Mutational analysis of a minibinder against a redoxin domain

The target was a redoxin domain-containing protein from the alga Emiliania huxleyi.

Target sequence: MLGSLFPDAEHVFVKDDLASFPARVPSVRELHLSGKRVVVLSLPGGCTWTKNALAAQLAGYRSADADGSLSAAAVDAVLVICVNDGYVLDAWKRASGLAGARAFTFVADPFGTLTAALGLSLEEPDPELGPNRGKRAALFVADGVVRLREVSEAEGDPTGDEDHANSDAPQMLESIRTLGTT

Starting binder, 73 residues: SMREGLKEAREYLEKKGFSAEAVARLLLALDSYLRWKLQGKDEDAERILEKAKISPEVAEAFREIGKRVVEES

In silico complex, binder last:
């Protein structure tokens, strides 16, 4: 995966603005990653305020955007991928206060095909979210090439609920800074 | 389809005056419910609705959506 092109997958949907419906996107790589430096987040599910730390983790990336830390690391955008229908992610974006945050794009992967192509499928159903969900992870993708891949998981904690520091904004941005000398 | 069911549910919830946060929470619950229903896991699906702490009216609306989604699959 590291050093490889970010994969394309069937049945991926993106909503560019509040007035449009989520539209099928044939290539996230070409439309959202090409020519850019992007942090791609895989989250176990959207809209869950009860699953440990998901709101806090996304808020960390929002704070890094607001205080200039993303820009200082030359990160152009954050993509958020969940195995949820586009209507769920649209509702989440509206409710989260990210409606005007142009640096953030929500990517619906309702069948988990992109998640599977990334090697991020959960093997067991999540008790709260149900079957066919994705792992918690952060990727750094530069011009469509995967440069960093951090999966937050441990034995007995497949979604990294107890420890997700490696996919949080502080550690990702530090790792990106270390790469940025190349 | 699941997508049509979720669209129907969003319209229903908004019409009833639910807040944006409540709509998001309840659509996530319905997404999970439908995924279990499509696997024939009725008890797991019902457990999702019970945990969602929703009114009997909303729960029944969600069950009717689930029935149609399963029948169409």
């Amino acid at each position: 995966m590291l050093g490889s092109l970010f994969p394309d997958a069937e049945h991926v949907f993106v909503k560019d603005d509040l007035a449009s419906f989520p539209a099928r996107v044939p290539s996230v790589r070409e439309l959202h990653l090409s020519g850019k430096r992007v942090v791609v987040l895989s989250l176990p599910g959207g809209c869950t305020w009860t699953k440990n730390a998901l709101a806090a983790q996304l808020a960390g990336y929002r704070s890094a955007d607001a205080d200039g830390s993303l820009s200082a690391a030359a990160v152009d955008a954050v993509l958020v991928i969940c195995v949820n229908d586009g209507y769920v992610l649209d509702a989440w974006k509206r409710a989260s206060g990210l409606a005007g945050a142009r640096a953030f794009t929500f990517v619906a992967d309702p069948f988990g095909t992109l998640t599977a192509a990334l090697g991020l499928s959960l093997e067991e159903p999540d008790p709260e979210l149900g079957p066919n969900r994705g792992k918690r992870a952060a990727l750094f993708v530069a011009d469509g090439v995967v440069r960093l891949r951090e999966v937050s998981e441990a034995e007995g904690d497949p979604t990294g609920d107890e420890d997700h520091a490696n996919s949080d904004a502080p550690q990702m941005l530090e790792s990106i800074r270390t790469l940025g000398t190349t | 389809s699941m997508r049509e069911g979720l669209k129907e549910a969003r319209e229903y919830l908004e019409k009833k005056g639910f807040s944006a946060e409540a709509v998001a929470r309840l659509l996530l619950a319905l997404d999970s419910y439908l995924r279990w229903k499509l696997q024939g896991k009725d008890e797991d699906a019902e457990r999702i609705l019970e945990k969602a702490k929703i009114s009997p009216e909303v729960a029944e609306a969600f069950r009717e959506i689930g029935k149609r989604v399963v029948e169409e699959s």

The site on the target comprised a helix bearing Y87, V88, A91, R94 and A95, and loops around G46, D85, P110 and P125–R133. The starting binder laid its first helix against target D85 and Y87, and its second across the target helix and loops. Nothing was measured: all structures and effects on binding were computed predictions. Each variant was built on and compared with the best design so far, called the current lead.

1. The predicted affinity conferred by R35W fell far below that of the starting design, which was kept. In helix 2, binder R35 had hydrogen-bonded to the backbone of target P110 and rested against V83 and P131. Tryptophan touched F111 and P131 but lacked the hydrogen bond, and binder A20, L28 and W36 also lost contacts. Arginine's slender, polar side chain apparently suited this spot despite the nearby positive charge of target R133.

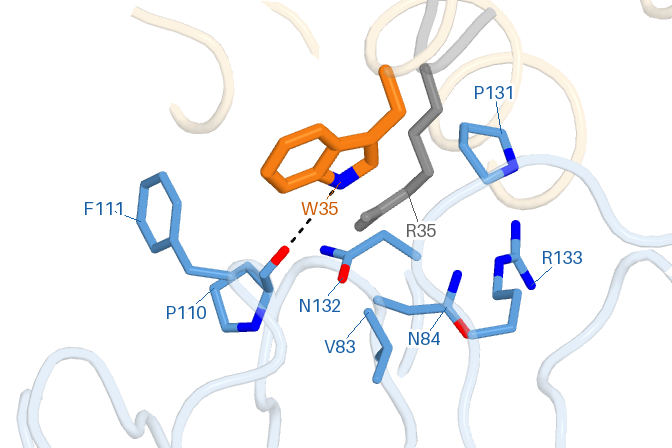
Binder R35W near target P110, F111, P131 and R133, with the old side chain gray, the new one orange and target residues blue. Throughout, dashed lines are the polar contacts of just the one model drawn; the text goes by what most predictions agree on, which may be fewer bonds.

2. Grafting K7R and R10S onto the current lead improved its modelled grip, and both mutations were carried forward. In helix 1, position 7 stayed against target Y87. Serine at 10 gave up a Y87 contact and a salt bridge to target D90, but removed a positive charge near target R94. Relief of that repulsion may have helped, although neither mutation was tried alone.

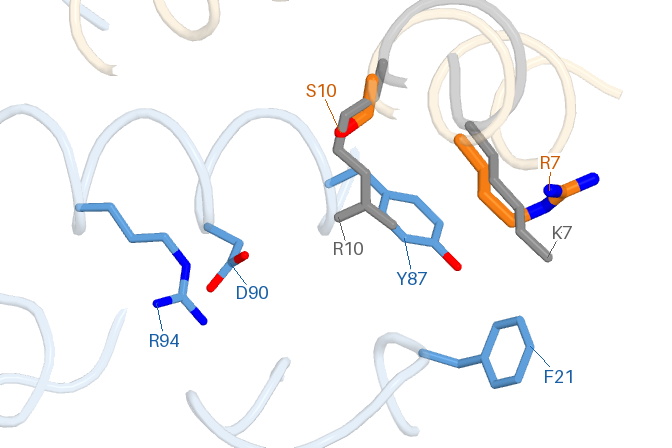
Binder K7R and R10S near target Y87, D90 and R94.

3. A24I with D31I made the binder bind far worse in prediction, and the pair was dropped. In helix 2, A24 had touched target A91, while D31 had formed a salt bridge to target R133 and hydrogen bonds to N84 and the D85 backbone. The variant could not be placed reliably on the target. Isoleucine cannot supply those polar bonds, though crowding at 24 might also have contributed.

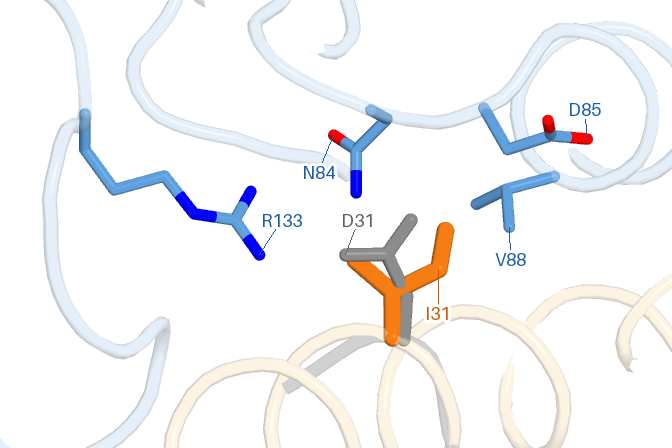
Binder D31I, laid onto the earlier design's pose, near target N84, D85 and R133.

4. D31Y with I48M was a large predicted loss for binding, and the lead stood. Binder I48, in helix 3, had contacted target E128. No dependable complex emerged, so the new contacts were unknown. Loss of the aspartate's charge opposite target R133 was again a plausible cause, but the second mutation prevented firm attribution.

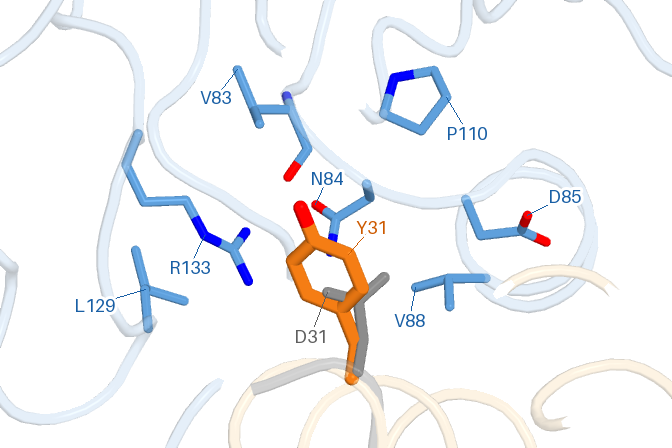
Binder D31Y, laid onto the earlier design's pose, near target N84, D85 and R133.

5. The computed affinity conferred by L27V trailed that of the current lead by a wide margin, so leucine stayed. This helix 2 residue had only grazed target Y87, V88 and A91, yet the variant's binding position became uncertain. Such light contacts did not explain the result. Valine, being shorter and less suited to helices, may have disturbed the binder's own structure.

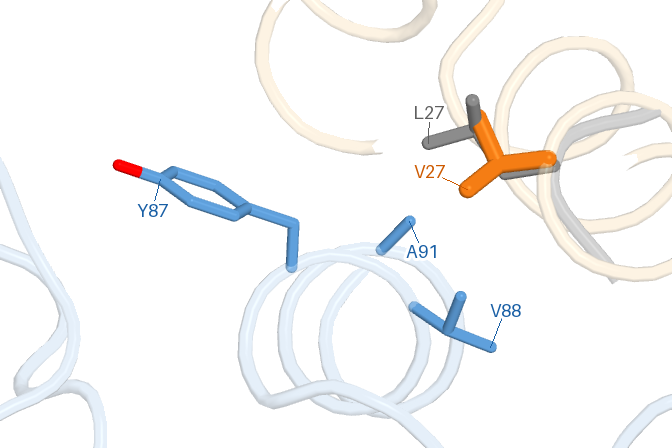
Binder L27V near target Y87, V88 and A91.

6. Grafting S32E and K51R onto the current lead loosened its predicted grip, and neither was kept. In helix 2, S32 had hydrogen-bonded to target R133 and the backbone of E128 and L129. Glutamate merely leaned on L129, and binder D31 lost its salt bridge to R133, suggesting that the longer side chain upset the polar network. In helix 3, position 51 exchanged contact with target W49 for a faint touch on P127.

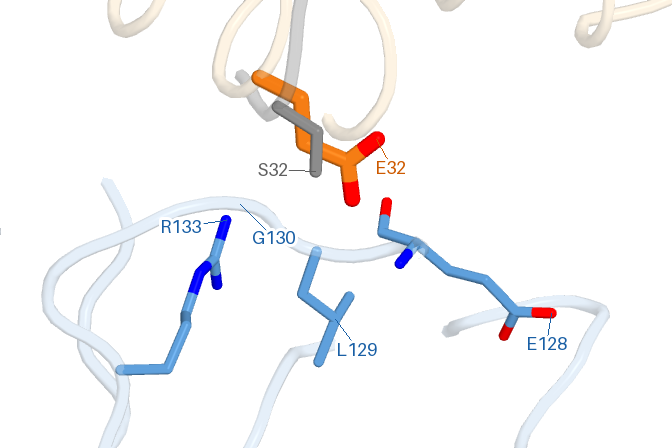
Binder S32E near target E128, L129 and R133.

7. A20V with L27G was predicted to make the binder bind much worse, and the pair was discarded. Both helix 2 residues had only brushed the target helix, and the variant had no trustworthy placement. Given the effect of L27V, removal of the leucine was the likelier cause.

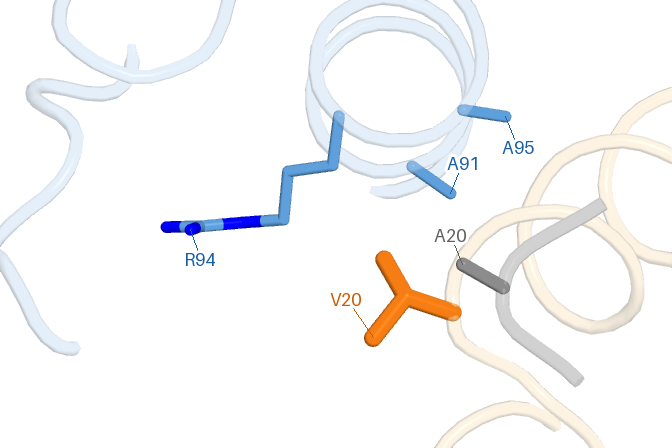
Binder A20V, laid onto the earlier design's pose, near target A91, R94 and A95.

8. A20I was a predicted gain for binding and entered the lead. Alanine had scarcely reached target A95, whereas isoleucine settled against A91, R94 and A95. The larger hydrophobic side chain probably covered the target helix better, which further implicated L27G in the preceding variant.

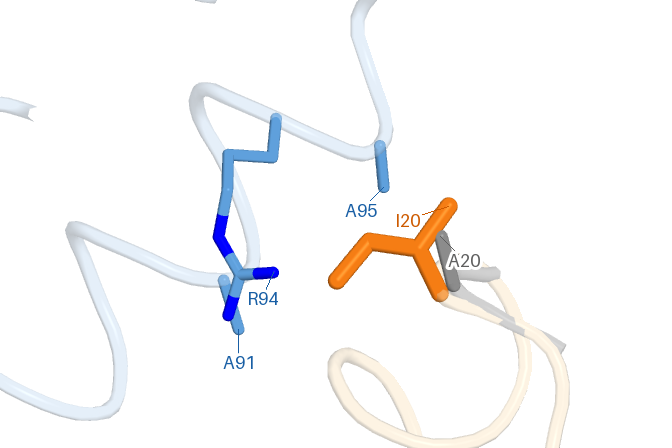
Binder A20I near target A91, R94 and A95.

9. The modelled affinity conferred by L28Q exceeded that of the current lead, and the mutation was adopted. This helix 2 leucine had lain against target G46, C47, T48, V88 and L129. Glutamine retained the V88 and L129 contacts and added hydrogen bonds to N84, R133 and the G46 backbone, although binder I48 lost contact with target E128. The pocket seemingly offered polar partners that an amide could use and leucine could not.

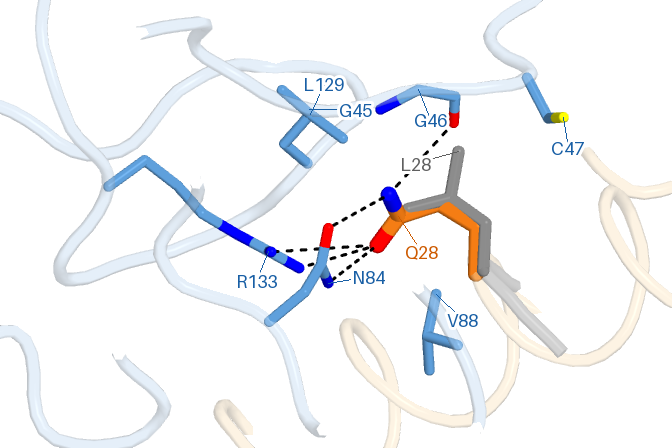
Binder L28Q near target G46, N84, V88, L129 and R133.

10. Grafting R3H and L6M onto the current lead tightened its computed grip, and both were retained. In helix 1, histidine at 3 gave up arginine's contacts with target P22, stayed on Y87, reached F21 and hydrogen-bonded to D85. Methionine at 6 kept D85 and traded V88 for Y87, which binder S10 and L27 now also pressed against. Closer packing around this tyrosine may explain the pair's effect.

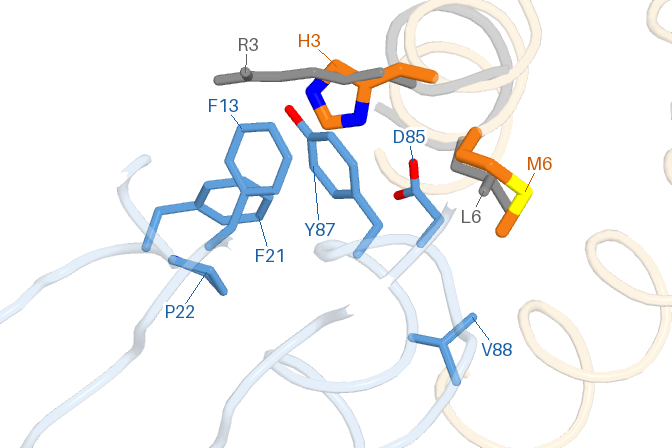
Binder R3H and L6M near target F21, P22, D85 and Y87.

11. R7L with S32Q made the binder bind worse in the model, and the lead was unchanged. Leucine at 7 still met target Y87. Glutamine at 32 touched target L129 but lost serine's hydrogen bonds, as glutamate had, and several other contacts shifted. The parallel suggested that length, rather than charge alone, mattered at 32, though both variants carried a second mutation.

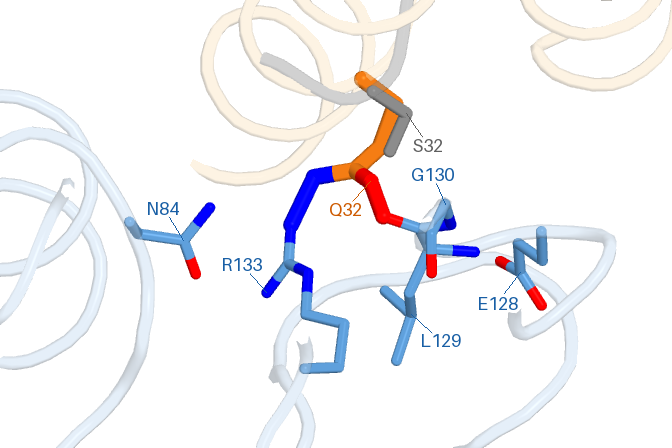
Binder S32Q near target E128, L129 and R133.

12. S10A with K51M was roughly binding-neutral by prediction and was not adopted. Alanine at 10 touched target Y87 as serine had, so the hydroxyl appeared dispensable. Methionine at 51 rested on target W49, which lysine had only skimmed, without evident net benefit.

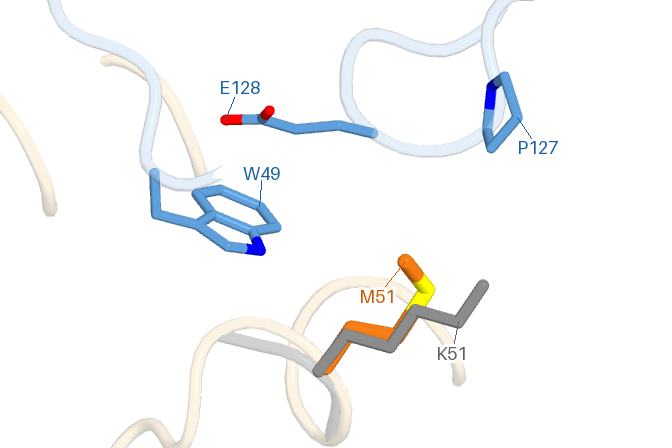
Binder K51M near target W49, P127 and E128.

13. The expected affinity conferred by R7E about equalled that of the current lead, so arginine remained. Glutamate stayed against target Y87 and added a hydrogen bond to it. Tolerance of this reversal implied that charge mattered little at position 7.

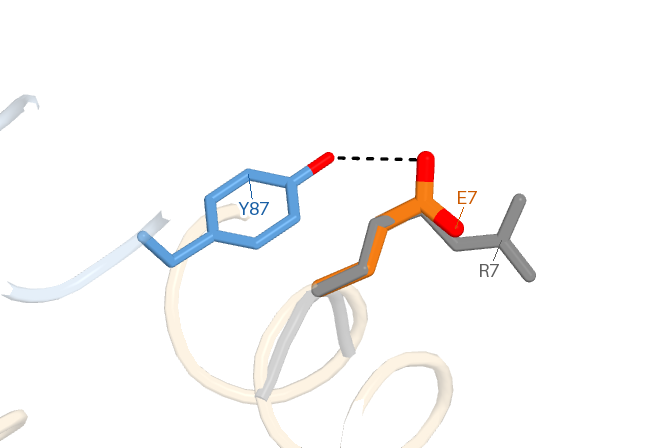
Binder R7E beside target Y87.

14. Grafting Q39K and I48L onto the current lead left its predicted grip essentially unchanged, and the pair was set aside. Lysine at 39, in helix 2, lay on target P131 as glutamine had, while position 48 remained at the fringe near target E128. Similar contacts were consistent with a similar outcome.

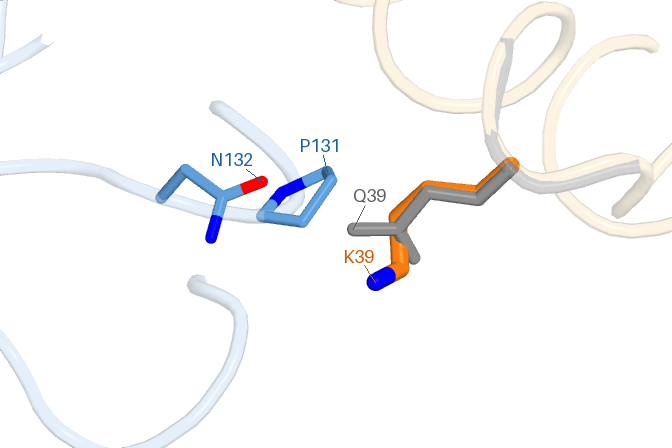
Binder Q39K near target P131 and N132.

15. S32T made the binder bind about the same in prediction, and serine was kept. Threonine preserved the contact with target L129 and the hydrogen bond to R133, but not the bonds to the loop backbone. Set beside the glutamate and glutamine variants, this suggested that a small hydroxyl side chain reaching R133 was sufficient.

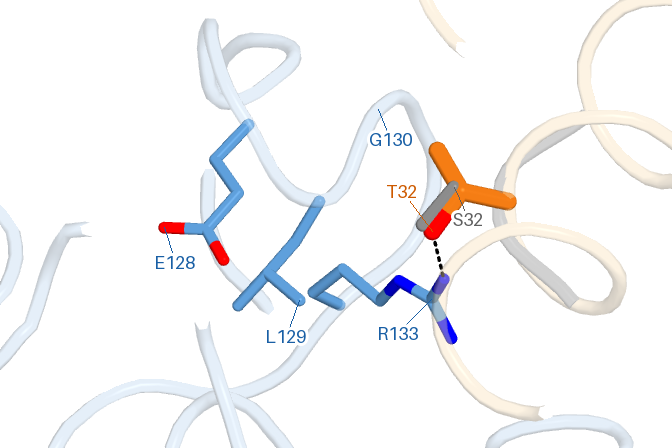
Binder S32T near target E128, L129 and R133.

16. H3M was a computed loss for binding, and histidine stayed. Methionine touched target F13 instead of F21 and Y87 and lacked the hydrogen bond to D85, while binder L27 also lost its Y87 contact. Histidine probably fitted because its ring could both pack against aromatic residues and bond to an aspartate.

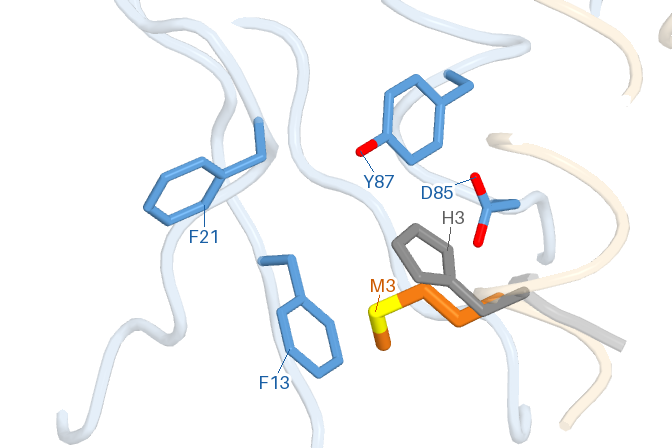
Binder H3M near target F13, F21, D85 and Y87.

The best design overall was variant 10, which carried R3H, L6M, K7R, R10S, A20I and L28Q. It was predicted to bind far better than the starting design, and its interface was modelled with confidence.

Final sequence: SMHEGMREASEYLEKKGFSIEAVARLLQALDSYLRWKLQGKDEDAERILEKAKISPEVAEAFREIGKRVVEES

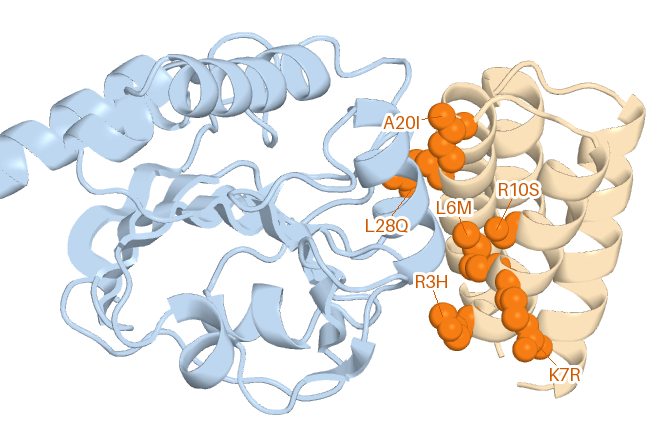
The final complex, with the target pale blue, the binder pale orange and side chains that differ from the start as orange spheres.

The predictions favored a polar center on binder helix 2: glutamine at 28 for target G46 and N84, aspartate at 31 for R133 and the D85 backbone, serine or threonine at 32 for R133, and arginine at 35 for the P110 backbone. Around this center, they favored hydrophobic isoleucine at 20 on the target helix, leucine at 27, and histidine at 3 for target F21, D85 and Y87, alongside methionine at 6. Binder W36 covered the target loop near P131 but was never varied.

Small residues appeared to suit binder position 10, and positions 7, 39, 48 and 51 tolerated some change. The predictions argued against shortening L27, or placing tryptophan at 35 or methionine at 3. On the less certain evidence of paired mutations, they also disfavored hydrophobic or aromatic replacements for D31 and long side chains at 32.